Binding this site on a polyketide cyclase from Actinomycetota posed a problem of mixed chemistry. Its beta strands display acidic and basic side chains right beside small hydrophobic patches, so a binder has to cover the greasy spots without burying charges that lack a partner.

Target sequence: MAADSQDGADRIVRAKRTISAPAARIFELIADPAKQPDWDGNDNLAEAAEGQRVRSVGDVFTMTITKGVDRANEAVEFAEGELIAWRPSVPGEPAPGHLWRWEIADLGDGTCDVIHTYDWTDLTDTARMERAAATTSEWLERSIDRLAAVAER

Starting design, a helical minibinder of 67 residues: RESRAIIVYDARLRLRAGEDPAPVIEGLRLFADRDPADRAYLRFFVEEFGERPFSPEILAALRRVLE

Structure prediction before any mutation:
Amino acid sequence: MAADSQDGADRIVRAKRTISAPAARIFELIADPAKQPDWDGNDNLAEAAEGQRVRSVGDVFTMTITKGVDRANEAVEFAEGELIAWRPSVPGEPAPGHLWRWEIADLGDGTCDVIHTYDWTDLTDTARMERAAATTSEWLERSIDRLAAVAER
Amino acid sequence: RESRAIIVYDARLRLRAGEDPAPVIEGLRLFADRDPADRAYLRFFVEEFGERPFSPEILAALRRVLE
């Protein structure tokens, strides 16, 4: 389980779903950390303070996870309504290198294709690699399905 | 190293802006040849997103890159 992937492709976990909502509505639910616990599908995100909506690369938000500890999340990719990604870290420490990404393609018919990605190809923290390797597409699917349910209300 | 998602997104913007597709597609070929994770990302994007942001001609060229 802890062995490195020989070609790196095994370190990118993806899920995709069509969501019947406008791209702006879907993106807002993701880009505002205060809203993320409402659609987290894995009982992992507990709360984030208001006022942390990501607006550009370099923005950092704090999220309290269900275990009661904080994570800092630095936005590393951003295009309003289409792309957002962040790297989590222990607050005050450099990020180990794993990344969460969301991508939205507006289909023009009231629906969007949404891709969620966990990319740990740049992860340098050996102690975290076992947990990273255990992250499955089903983990991502649970959150994307809950996101869809909230977005489609 | 520049993000794989940003590289593909920038290519999409250039194509939306009406740039000549040939240099953009060649850039994506070089990107996909960098390592298997980049190739896998491009393949996933083309197979799952590609029908909407790209013309059929561009999609055919990208599928050839991925063969």

All structures and binding outcomes here were computed predictions, not measurements. Each variant was built from, and compared with, the best design up to that point, called the reference.

## Variant 1: F44R and E48S

With F44R and E48S in helix 3, the binder was far inferior by the score. F44 had rested against the target's R14 and I115, while E48 had held target K16 through packing, a salt bridge and a backbone hydrogen bond. The variant could not be placed reliably. Adding a positive charge and removing a negative one beside two basic residues probably caused repulsion, though neither swap was tested alone.

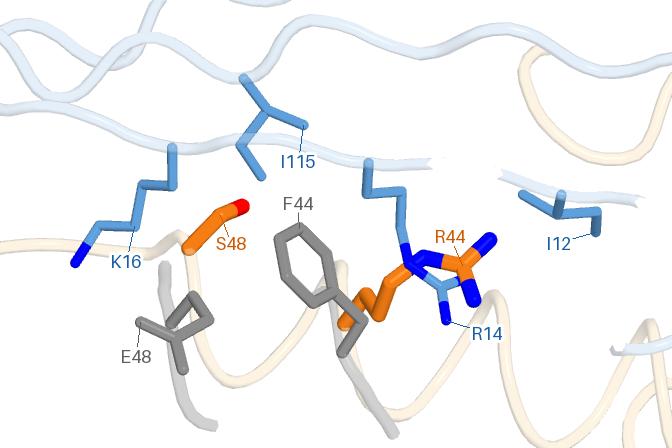
F44R and E48S laid onto the earlier pose near target I12, R14, K16 and I115, with old side chains gray, new ones orange and target residues blue. Dashes in these pictures mark polar contacts in a single prediction; a bond that most other predictions lack is treated as absent in the text.

## Variant 2: F31L

F31L, in helix 2, outperformed the starting design in silico and became the reference. Neither side chain kept a steady contact with the target, so the interface did not explain the gain. Leucine may have fitted better within the binder's own fold.

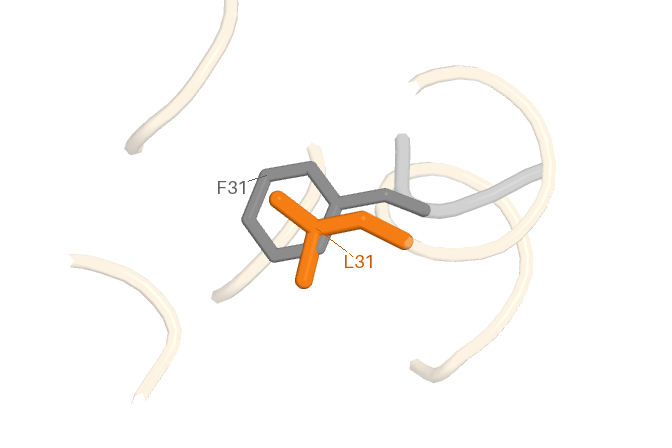
F31L, with no target residue near enough to draw.

## Variant 3: R12F

The helix 1 swap R12F was inferior by the score. Arginine had only grazed the target's E82 and A105, and phenylalanine grazed just E82. The pose shifted, however: among other changes, binder Y9 moved its hydrogen bond from target E82 to E103, and binder I6 came off target L83. A positive charge near that acidic patch may have helped position the helix.

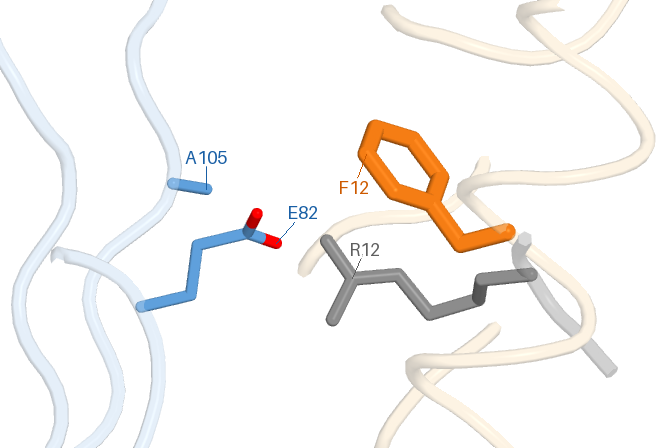
R12F beside target E82 and A105.

## Variant 4: F44W and R52A

Pairing F44W with R52A in helix 3 gave a variant that underperformed in silico. Tryptophan kept the packing on target R14 and I115 and also reached K16. R52 had lain against target L107, whereas alanine only brushed L107 and A105. Either the lost reach at 52 or the extra bulk at 44 could have been responsible.

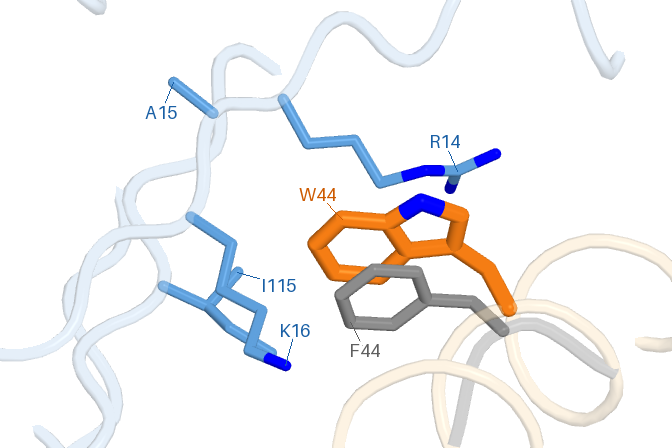
F44W among target R14, A15, K16 and I115.

## Variant 5: Y9L and Y41F

Y9L in helix 1 and Y41F in helix 3 together underperformed heavily in silico. Y9 had packed against target A79 and E82 and hydrogen-bonded to E82, while Y41 had hydrogen-bonded to target E103. Both swaps removed a hydroxyl that partnered a carboxylate, and no dependable binding pose emerged.

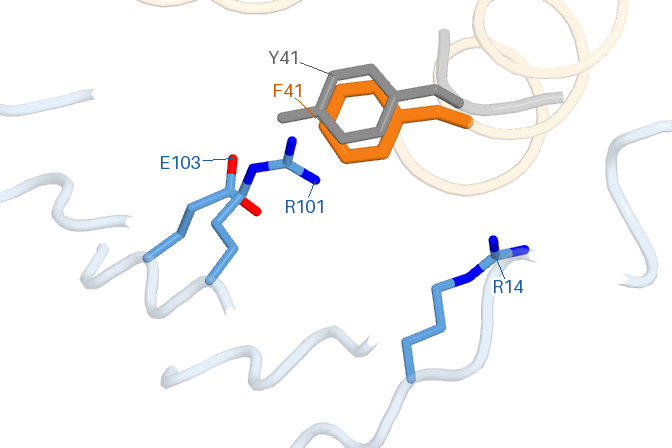
Y41F laid onto the earlier pose near target R14, R101 and E103.

## Variant 6: Y9L

On its own, Y9L was inferior by the score, though less severely than the pair. Leucine packed against target E82 and L83, giving up the A79 contact and the hydrogen bond. An aliphatic side chain may have suited this partly polar spot poorly. The milder loss suggested that Y41F had contributed to the previous result.

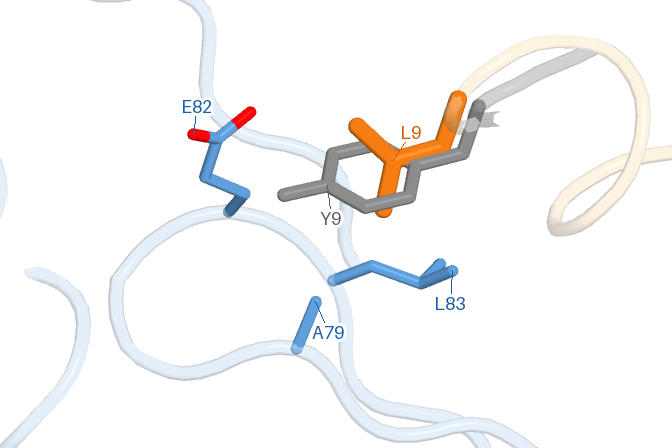
Y9L beside target A79, E82 and L83.

## Variant 7: P36Y

P36Y, early in helix 3, underperformed by a wide margin in silico. Proline had made only glancing contact with target D7, and the variant's placement was uncertain. A large ring may not have fitted so close to the target, or proline may have helped start the helix.

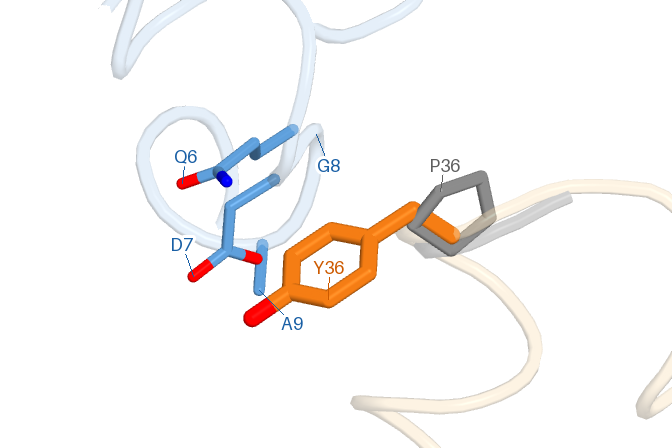
P36Y laid onto the earlier pose near target Q6, D7, G8 and A9.

## Variant 8: A40V and F45R

The helix 3 swaps A40V and F45R proved far inferior by the score. A40 had lightly touched target A9 and R14, and F45 had skimmed target E103. The variant gave no trustworthy pose, which such faint contacts hardly explained. Branched valine might have crowded the interface, or arginine might have disrupted the binder's hydrophobic packing.

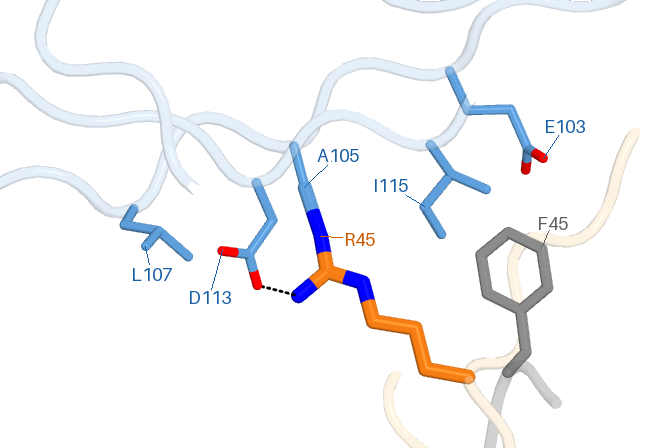
F45R with target E103, A105, L107, D113 and I115.

## Variant 9: Y41K

The single swap Y41K underperformed badly in silico. Tyrosine had donated a hydrogen bond to target E103, and although lysine could in principle pair with that glutamate, no convincing pose was found. Together with variant 5, this suggested that the position needed a hydroxyl held in place by a rigid ring.

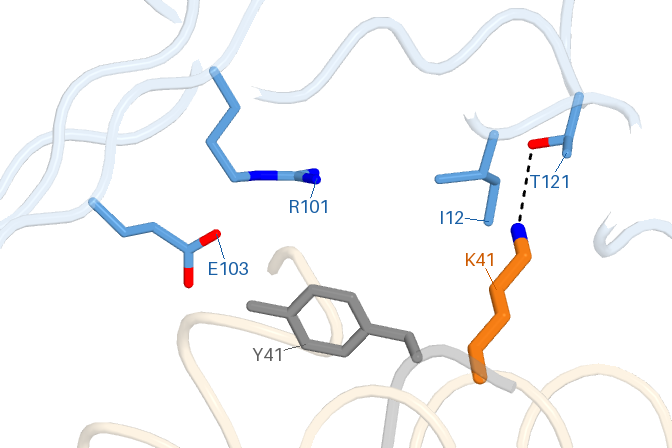
Y41K near target I12, R101, E103 and T121.

## Variant 10: A5G and Y9F

Combining A5G and Y9F in helix 1 left the design inferior by the score. A5 had sat against target R101, but glycine scarcely reached R101 or E77. F9 packed against target A79, E82 and L83 without the hydrogen bond. Elsewhere, binder I6 lost target L83 and binder P36 settled against target D7. Glycine's poor helix propensity could have mattered as much as the missing hydroxyl.

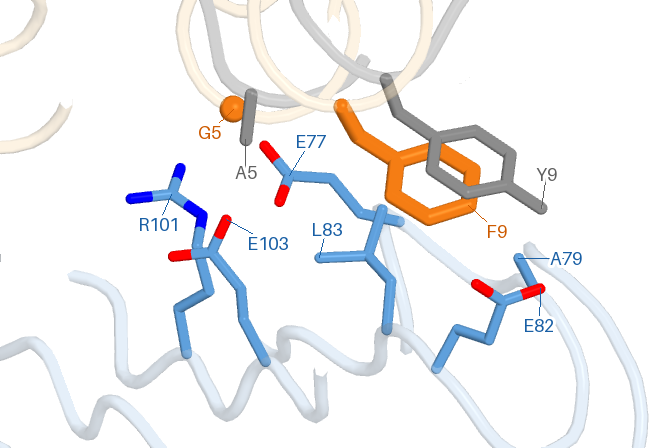
A5G and Y9F with target E77, A79, E82, L83, R101 and E103.

## Variant 11: E48D

E48D, in helix 3, was superior by the score and joined F31L in the reference. Aspartate kept the packing and backbone hydrogen bond with target K16, moved its salt bridge from K16 to R14, and picked up target I115. Binder F44 traded target I115 for I12, and binder A37 gained contact with target T121. The shorter acid apparently let the helix seat more snugly while still meeting a positive charge.

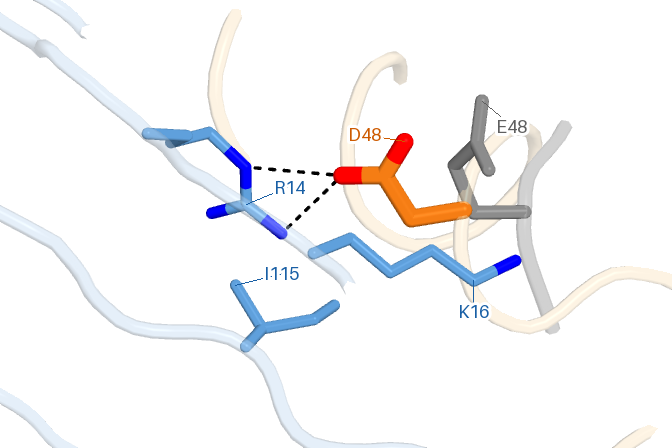
E48D beside target R14, K16 and I115.

## Variant 12: Y9H and P53L

Y9H in helix 1 plus P53L in helix 3 outperformed the reference in silico, and both were carried forward. Histidine rested on target L83, giving up tyrosine's contacts with A79 and E82, so the hydrogen bond there was evidently dispensable in this combination. L53 reached target A105, where proline had made no lasting contact, and binder R12 gained a hydrogen bond to the backbone of target I104. The benefit could not be assigned to either swap alone.

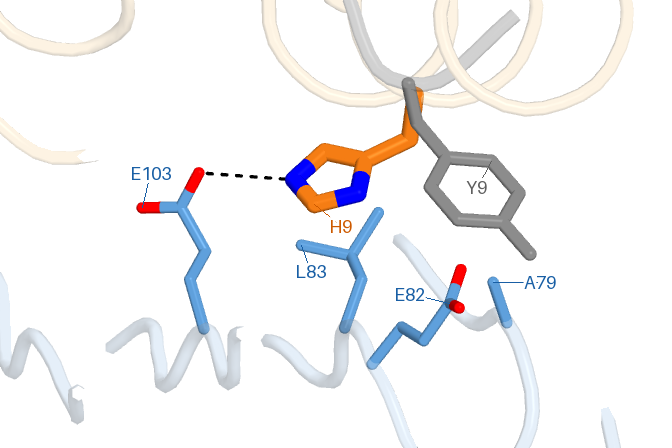
Y9H near target A79, E82, L83 and E103.

## Variant 13: E51P

E51P, in helix 3, was about level by the score and was not kept. Neither residue engaged the target steadily, and this part of the binder seemed to tolerate proline's restricted backbone.

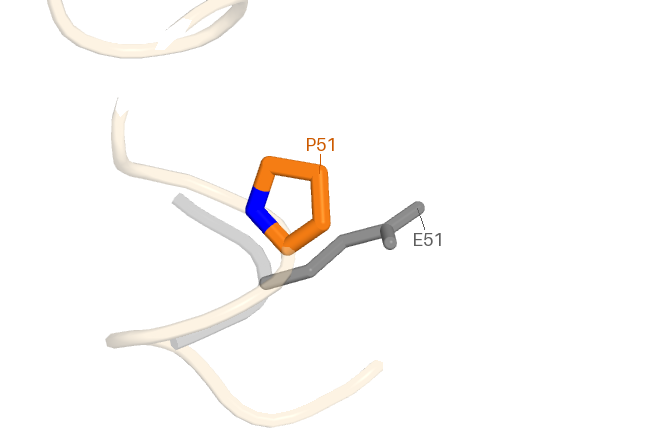
E51P, with no target residue close enough to show.

## Variant 14: V24I

In helix 2, V24I underperformed in silico. Neither residue had a stable target contact to account for this. The extra methyl group may have crowded the packing between the binder's helices.

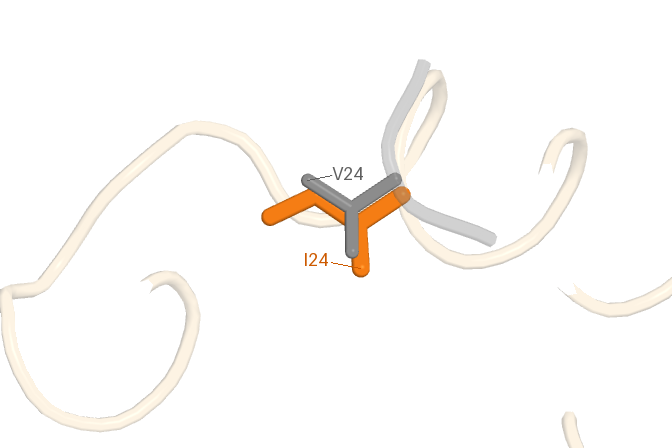
V24I, with no target residue within drawing range.

## Variant 15: L30A and F44M

L30A in helix 2 with F44M in helix 3 came out inferior by the score. Position 30 had no steady target contact either way, and methionine covered the same target residues as phenylalanine: A9, I12 and R14. A flexible chain may have filled that patch less well than a flat ring.

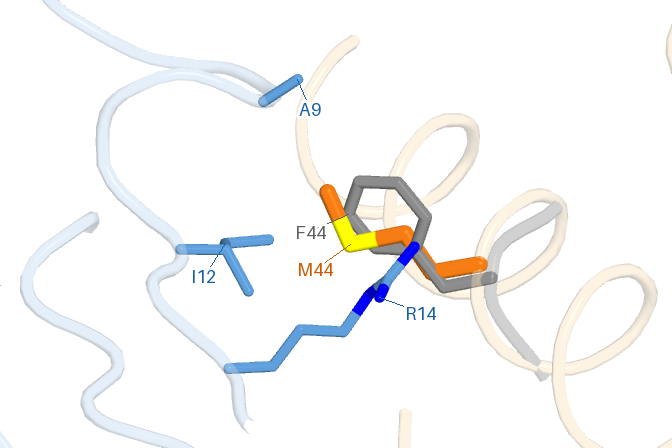
F44M against target A9, I12 and R14.

## Variant 16: L30A

L30A alone roughly matched the reference in silico and was not adopted. Again, neither residue made a persistent target contact. That pointed to F44M as the likely cause of the preceding loss.

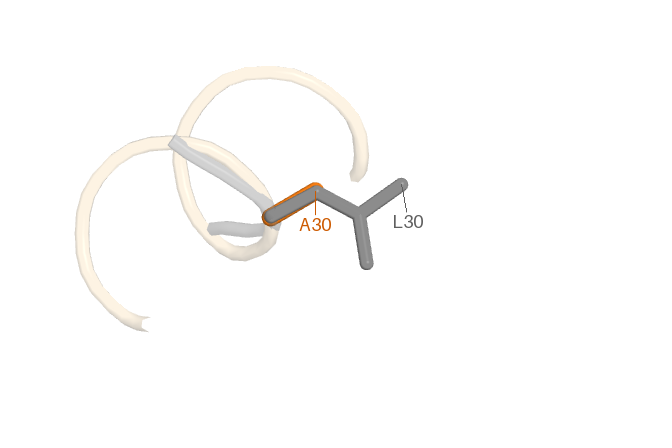
L30A, too far from the target for any of its residues to appear.

## Variant 17: E2R

Reversing a charge in the N-terminal loop with E2R made no clear difference by the score, so the reference stood. Neither side chain found a regular partner on the target.

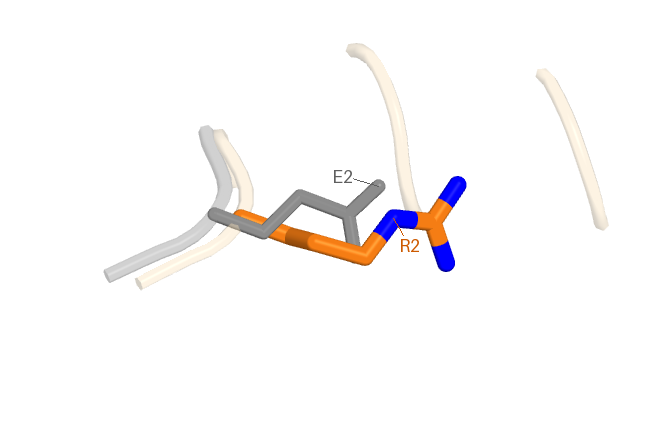
E2R, with no target residue near enough to include.

## Variant 18: D10N

The helix 1 swap D10N performed on a par with the reference in silico and was left out. Position 10 had no steady target contact before or after. Binder H9 gained packing on target E82 while binder R12 lost its hydrogen bond to the target's I104 backbone, changes that may have offset each other.

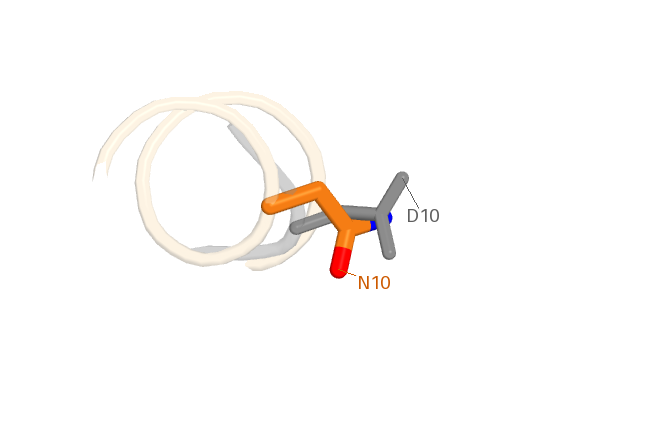
D10N, with no target residue close enough to draw.

## The final design and its lessons

The best design was variant 12, carrying Y9H, F31L, E48D and P53L. It was far superior to the start by the score, and its interface was predicted with confidence.

Final sequence: RESRAIIVHDARLRLRAGEDPAPVIEGLRLLADRDPADRAYLRFFVEDFGERLFSPEILAALRRVLE

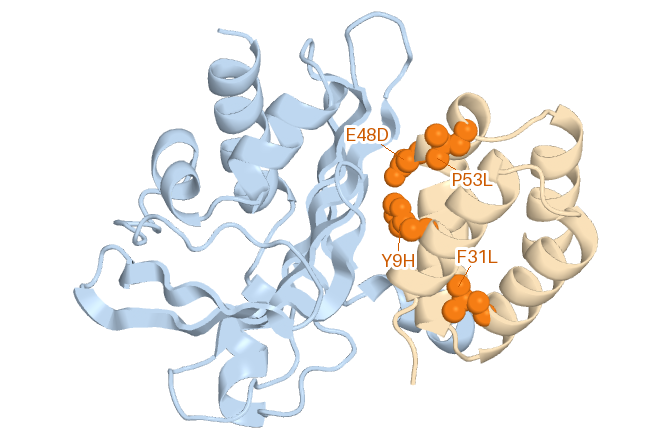
The whole final complex, with the target pale blue, the binder pale orange and side chains that differ from the start as orange spheres.

On helix 3, the predictions favored tyrosine at 41 to hydrogen-bond with target E103, phenylalanine at 44 over target A9, I12 and R14, and a short acid at 48 beside target R14 and K16. Binder F49, never varied, covered the strand surface around target A105 and I115. Beside it, binder L53 touched A105, and binder R52 lay on target L107 and paired with target D113.

On helix 1, the favored design met the target's acids with arginines: R4 with target D119, and R12 and R16 with target E82. Alanine at 5 and histidine at 9 packed against target L83, although histidine was tested only alongside L53. Away from the interface, leucine at 31 and valine at 24 were preferred.

The predictions argued against replacing Y41, F44 or R12, or putting a bulky ring at 36. On the evidence of paired swaps, they also disfavored adding positive charge at 44 or 45 and removing the acid at 48.